Biochemist: A tryptophan sits on one strand of this target, right in the binding site. The protein is an antibiotic biosynthesis monooxygenase from Desulfovibrionaceae, possibly just one domain, and the binder is a nanobody.

The target: MNHYKIRYIWGPQGRLSATAQEIVEAATLDEALACKSSWPVERSFHGDCAWAKNPGTSLYYVEAWEAVAC

The starting nanobody: QVQLVESGGGLVQAGGSLRLSCAASESISSFEAMGWFRQAPGPEREFVATIEIDSGTTYYRNSVKGRFTISRDNAKNTVYLQMNNMKPEDTAVYYCAAAKPDYDDPYMVFGYWGQGTQVTVSS

Predicted structure:
């Protein structure tokens, strides 16, 4: 089991807002995000961050869950 | 000690209206933004509407845009959510929240939260 920092993110591109981070235990970033939403997951190039992004948002507006490896 | 206290929740029929209030224990001009969030039966709290305190700029979740209006009254240290044409899917506990500047974080972090007020929309 690993620890991940998770927070909810929303807002217009260039001025995003977030909740405070919480720590969750999960085997992977994907599993950590799955307890928050069923939204499609995107990963960073190095695989240490991922986002479950609401597909119903526009190009200029974000709603997502962010997970970062501890 | 920042305190945020919501009021105005209750039961309303579909198509009806409610107005929520959030009273802050300090001047809301000390906040960068305030807003409303909701948690329905289900896993997670979601964004509803926010207002940037200095500029008055507002942002809305798409599903409430055109039906809900966020506003502020700096003299009363209060933020409002006017909810019109309400739908059963708006049923949730509504939370007021606020953000102060955090220069060490790339996001505007909402770190202050009220206890919530129940809103129920019956068909």

Structural biologist: That is the target's Trp10, numbering each chain sequentially rather than by an antibody scheme. Every structure and effect here is a model's prediction, plausible but unverified. Each mutant alters the reference, meaning the best nanobody so far.

Biochemist: Take glutamate 52 to tyrosine in CDR2 and methionine 108 to tyrosine in CDR3. Glu52 salt-bridges the target's Arg15; Met108 pairs backbones with its Leu16 and Ala18 and touches Ser17. Is the effect on affinity positive, negative or null?

Structural biologist: Positive, as predicted, so this becomes the reference. Tyr52 lies against Arg15 and hydrogen-bonds its backbone, while Tyr108 keeps methionine's contacts. The binder's Thr50 and Tyr59 now reach Trp10, suggesting a snugger fit, though neither mutation can be credited alone.

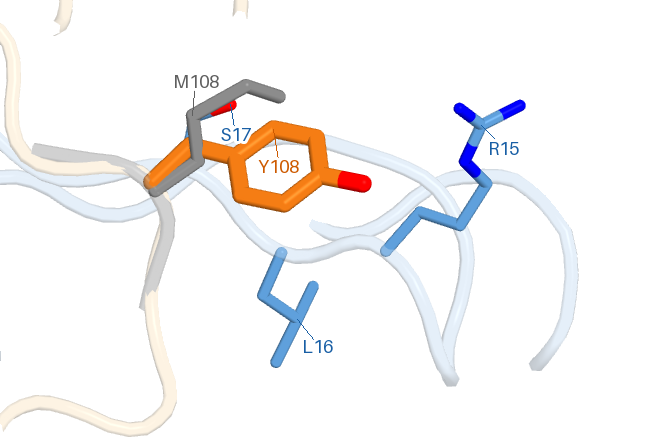
Methionine 108 to tyrosine, with the old side chain gray, the new one orange, and target Arg15, Leu16 and Ser17 blue. These views use one predicted model apiece and draw its polar contacts as dashes; only those that persist from model to model count as bonds in the text.

Biochemist: Evaluate tyrosine 59 to arginine with tyrosine 108 to histidine. Tyr108 holds that backbone pairing. Tyr59, in CDR2, covers the target's Trp10, Gly11, Pro12 and Tyr61 and hydrogen-bonds the Gly11 backbone.

Structural biologist: Predicted affinity falls sharply. His108 keeps the pairing and adds Arg15, but Arg59 touches only Pro12. A charged side chain probably suits this largely nonpolar patch poorly.

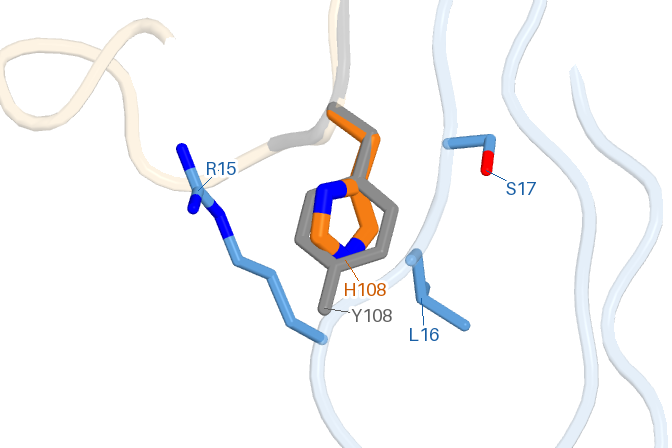
Tyrosine 108 to histidine, beside target Arg15, Leu16 and Ser17.

Biochemist: Does tyrosine 107 to asparagine, with tyrosine 108 to methionine, compromise recognition? Next to the pairing at 108, Tyr107 contacts the target's Arg7, Ile9, Leu16, Ser17 and Ala18 and hydrogen-bonds Glu66.

Structural biologist: Yes, severely in the model, which finds no reliable docking. Methionine already worked at 108 initially, so I suspect asparagine, too small to replace the ring.

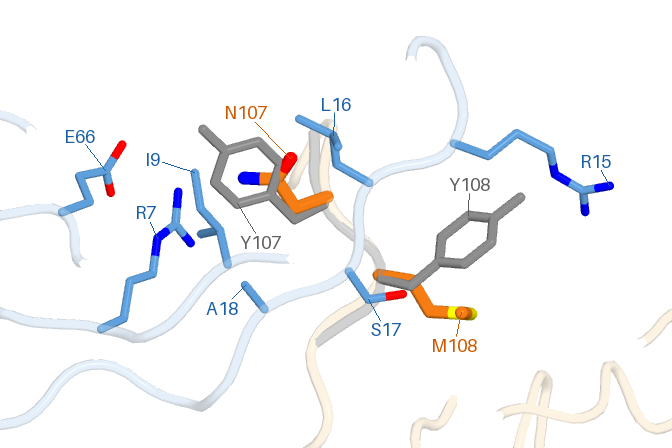
Tyrosine 107 to asparagine and tyrosine 108 to methionine, near target Arg7, Ile9, Leu16 and Glu66.

Biochemist: Would tyrosine 52 to arginine with tyrosine 107 to leucine be preferred? Tyr52 rests on the target's Arg15, and Tyr107 spans Arg7 to Glu66.

Structural biologist: No, the reference is expected to bind far better, and the mutant's placement is uncertain. Arg52 could repel Arg15, and leucine lacks both ring and hydroxyl.

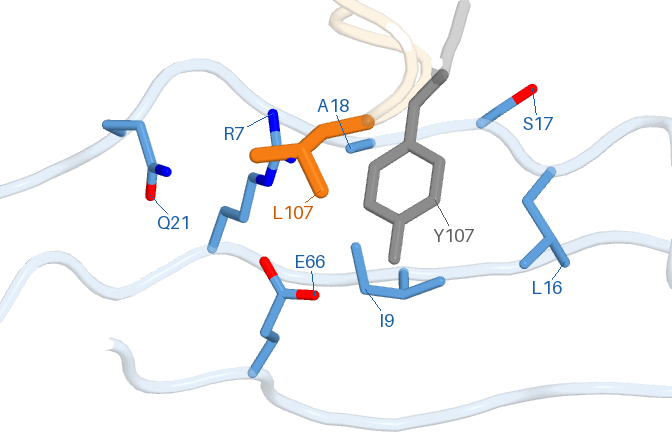
Tyrosine 107 to leucine, overlaid on the reference pose, near target Arg7, Ile9 and Glu66.

Biochemist: Quick check on threonine 50 to isoleucine in CDR2, with tyrosine 59 to leucine. Both original residues contact the target's Trp10, threonine through a hydrogen bond. Gain, loss or wash?

Structural biologist: A large predicted loss, with no convincing complex. Two branched aliphatic side chains may fit poorly around the tryptophan.

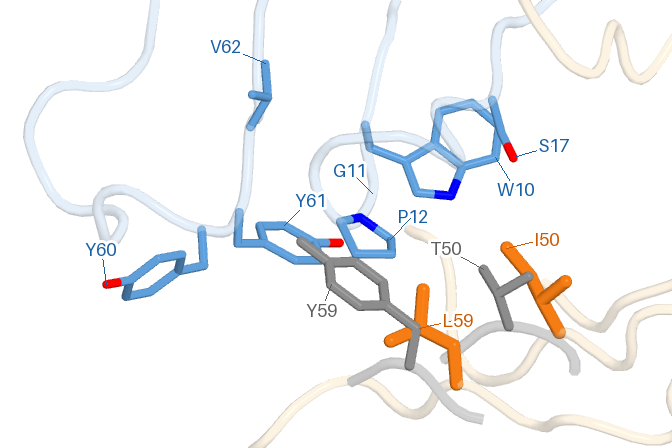
Tyrosine 59 to leucine and threonine 50 to isoleucine, around target Trp10, Pro12 and Tyr61.

Biochemist: Tyrosine 59 to glycine, with phenylalanine 110 to proline? Both rings touch the target's Trp10; Phe110, in CDR3, also meets Ser17 and pairs backbones with Ala18. Positive, negative or null?

Structural biologist: Strongly negative by prediction, and the orientation is unresolved. Both rings leave Trp10, and proline has no backbone NH to donate, so packing and pairing probably both suffer.

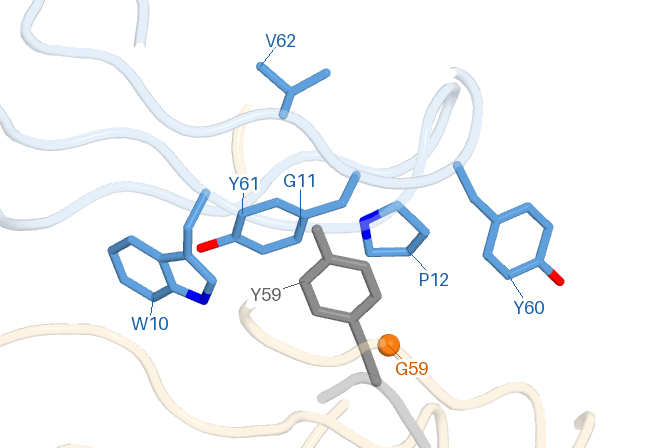
Tyrosine 59 to glycine, near target Trp10, Gly11, Pro12 and Tyr61.

Biochemist: Assess tyrosine 107 to isoleucine with valine 109 to tyrosine. Tyr107 has its broad footprint, whereas Val109 only grazes the target's Arg7, Ala18, Thr19 and Ala20.

Structural biologist: Computed affinity drops steeply, leaving no trustworthy arrangement. Isoleucine probably cannot cover what the flat ring does, though added bulk at 109 may contribute.

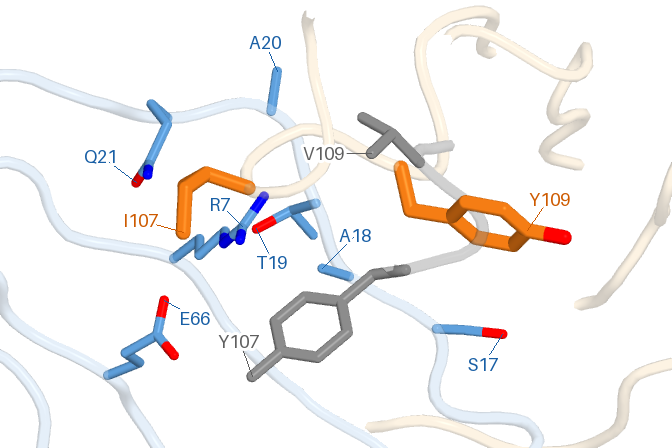
Tyrosine 107 to isoleucine and valine 109 to tyrosine, overlaid on the reference pose, near target Arg7, Ala18 and Glu66.

Biochemist: Is recognition compromised by tyrosine 59 to methionine, on the target's Trp10 patch, with valine 109 to isoleucine, at that glancing contact?

Structural biologist: No, it is predicted to be about unchanged, and the reference stays. Met59 keeps Gly11, Pro12 and Tyr61 but loses Trp10 and the hydrogen bond; Ile109 remains peripheral. A flexible nonpolar chain can apparently substitute at 59.

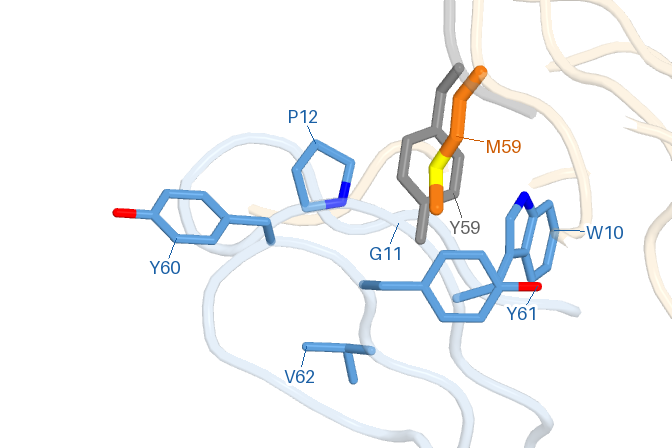
Tyrosine 59 to methionine, near target Trp10, Gly11, Pro12 and Tyr61.

Biochemist: Would serine 55 to glycine with tyrosine 108 to valine be preferred? Ser55, in CDR2, brushes the target's Arg15, and Tyr108 pairs with Leu16 and Ala18.

Structural biologist: Yes, it is predicted to bind better and becomes the reference. Gly55 makes no lasting contact, and Val108 keeps tyrosine's. The binder's Tyr59 gains a hydrogen bond to the target's Val62 backbone. Valine's liking for extended backbones might steady the pairing, but glycine could matter too.

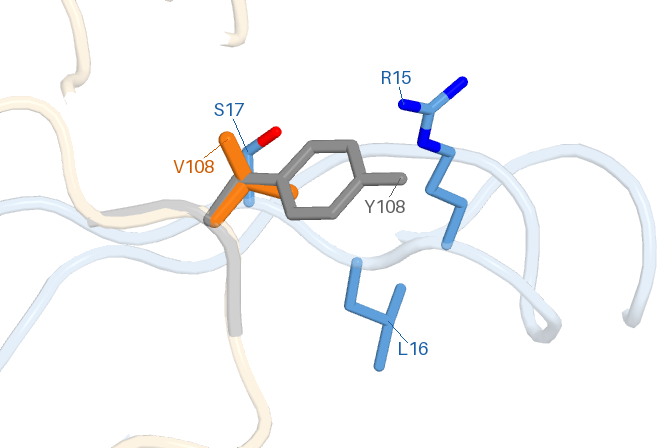
Tyrosine 108 to valine, beside target Arg15, Leu16 and Ser17.

Biochemist: Tyrosine 52 to isoleucine, where the ring meets the target's Arg15, and valine 108 to phenylalanine, beside its Ser17. Gain, loss or wash?

Structural biologist: A predicted loss. Ile52 has no stable contact, while Phe108 keeps the pairing and reaches Arg15. The binder's Tyr59 slips off Trp10 and Tyr61, so the pair may shift CDR2 unfavorably.

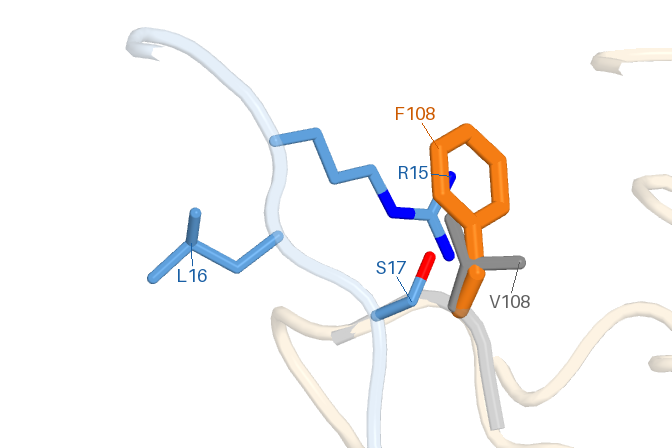
Valine 108 to phenylalanine, beside target Arg15, Leu16 and Ser17.

Biochemist: Threonine 50 to asparagine and tyrosine 59 to arginine, both at positions touching the target's Trp10. Which way does affinity go?

Structural biologist: Far down, in the model. Asn50 loses the hydrogen bond, and Arg59 again retains only Pro12. The binder's Phe47 also loses its backbone bond to the target's Tyr8, suggesting wider loosening.

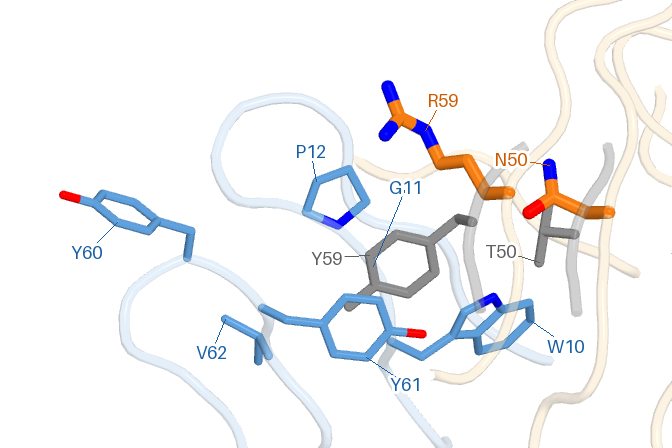
Tyrosine 59 to arginine and threonine 50 to asparagine, around target Trp10, Pro12 and Tyr61.

Biochemist: Evaluate tyrosine 52 to asparagine with tyrosine 59 to phenylalanine. These tyrosines hydrogen-bond the target's backbone, the first at Arg15, the second at Gly11 and Val62.

Structural biologist: No discernible effect is predicted, so the reference stands. Asn52 lets go of Arg15, and Phe59 preserves all the ring packing without the hydrogen bonds. Those bonds, and the contact from 52, seem dispensable here.

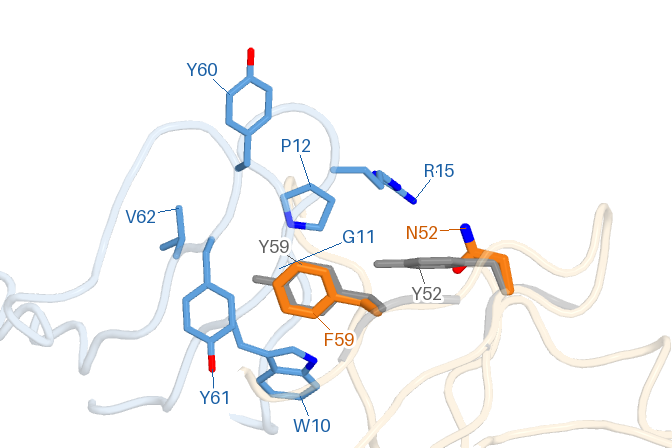
Tyrosine 59 to phenylalanine and tyrosine 52 to asparagine, near target Trp10, Pro12, Arg15 and Tyr61.

Biochemist: Does threonine 50 to valine with tyrosine 107 to arginine hurt recognition? Their hydroxyl-bearing originals hydrogen-bond the target's Trp10 and Glu66, respectively.

Structural biologist: Yes, heavily by prediction; no binding mode is dependable. Arginine might pair with Glu66, but would also bring its charge near Arg7 and the nonpolar Ile9 and Leu16. Valine's share is unclear.

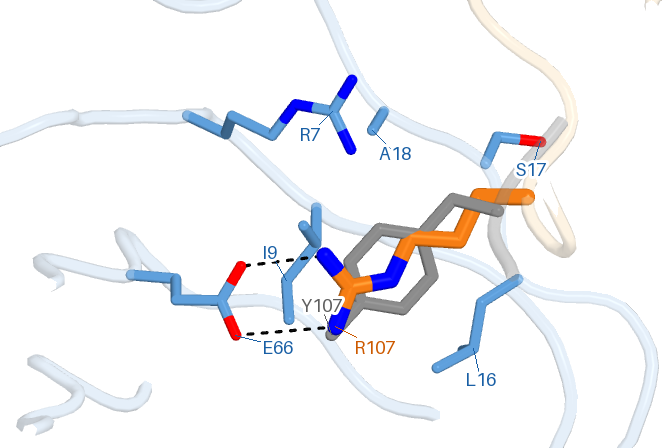
Tyrosine 107 to arginine, near target Arg7, Ile9, Leu16 and Glu66.

Biochemist: Would you favor valine 108 to isoleucine with valine 109 to tyrosine? Val108 pairs with the target strand, and Val109 skims it.

Structural biologist: No, the reference is expected to bind better. Ile108 keeps its contacts and Tyr109 settles on the target's Thr19 and Ala20, but the binder's Glu32 and Tyr52 lose their polar links to Arg15. The extra bulk may nudge the nanobody out of position.

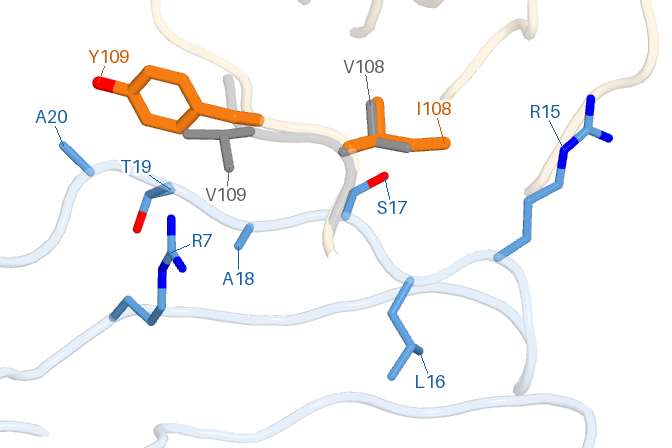
Valine 108 to isoleucine and valine 109 to tyrosine, along target Arg15 to Ala20.

Biochemist: Tyrosine 59 to leucine, on the target's Trp10 patch, and tyrosine 107 to histidine, between its Arg7 and Glu66. Gain, loss or wash?

Structural biologist: A large computed loss. Leu59 keeps only Pro12 and Tyr61, and His107 loses Ile9 and Glu66. Both side chains are probably too short to fill their sites.

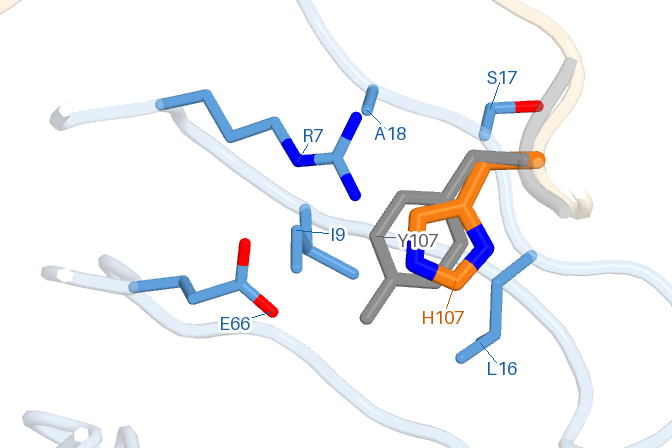
Tyrosine 107 to histidine, near target Arg7, Ile9, Leu16 and Glu66.

Biochemist: Aspartate 105 to tyrosine in CDR3, with phenylalanine 110 to valine? Asp105 salt-bridges the target's Arg7, and Phe110 rests on Trp10. Positive, negative or null?

Structural biologist: Markedly negative, as modelled, with no credible docking. The charge partner for Arg7 and a ring against Trp10 vanish together; either could be responsible.

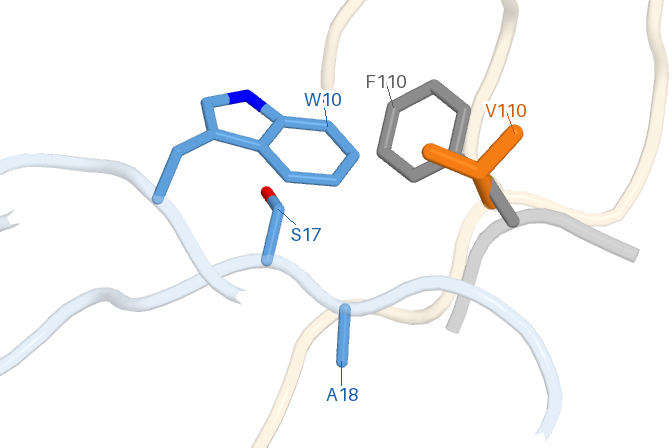
Phenylalanine 110 to valine, near target Trp10, Ser17 and Ala18.

Biochemist: Assess tyrosine 52 to tryptophan, against the target's Arg15, with phenylalanine 110 to leucine, against its Trp10 and Ser17.

Structural biologist: Predicted affinity decreases greatly, and the model cannot place the nanobody reliably. Leucine may be a poor substitute for aromatic packing, though tryptophan could also crowd Arg15.

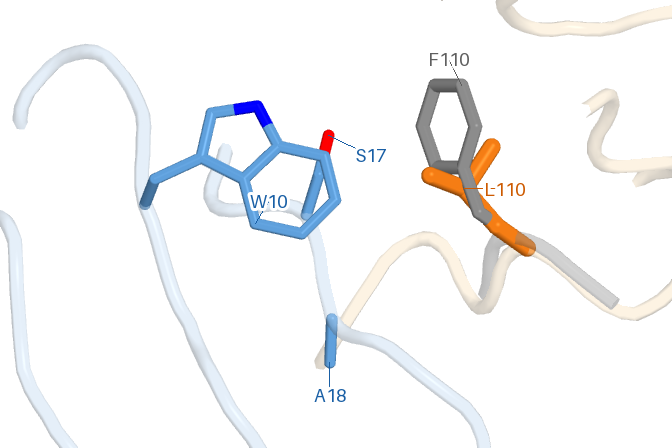
Phenylalanine 110 to leucine, near target Trp10, Ser17 and Ala18.

Biochemist: Which design comes out best?

Structural biologist: The one carrying glutamate 52 to tyrosine, serine 55 to glycine and methionine 108 to valine. Its interface is confidently modelled, and it is predicted to bind far better than the start.

Its sequence: QVQLVESGGGLVQAGGSLRLSCAASESISSFEAMGWFRQAPGPEREFVATIYIDGGTTYYRNSVKGRFTISRDNAKNTVYLQMNNMKPEDTAVYYCAAAKPDYDDPYVVFGYWGQGTQVTVSS

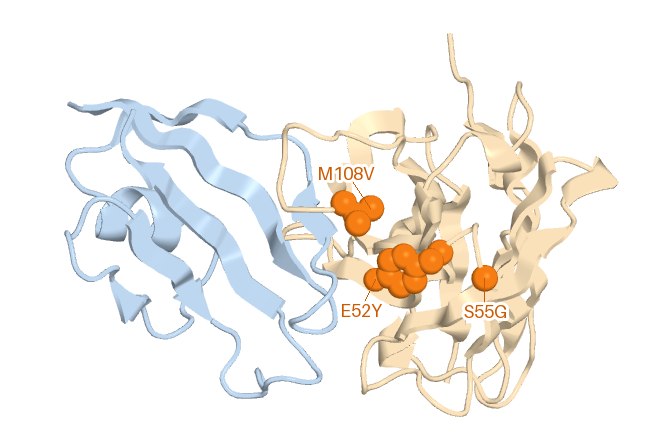
The final complex, with the target pale blue, the binder pale orange and side chains differing from the start as orange spheres.

Biochemist: So what does this target want?

Structural biologist: The predictions favor surrounding its Trp10 with the binder's Phe37, Phe47, Thr50, Tyr59 and Phe110. Position 59 suits an aromatic ring or methionine. In CDR3 they favor backbone pairing with the target's Leu16 and Ala18 through 108 and 110, compact valine at 108, a modest aliphatic residue at 109, and tyrosine at 107 reaching from Ile9 to Glu66. Position 52 takes tyrosine but tolerates asparagine alongside Phe59.

Salt bridges complete the interface, from the binder's Glu32, Glu44, Arg61 and Asp105 to the target's Arg15, Lys36, Glu63 and Arg7, respectively.

The predictions argue against arginine, leucine or glycine at 59, and against replacing Thr50, Tyr107 or Phe110. Every mutation comes paired with another, so these preferences remain inferences.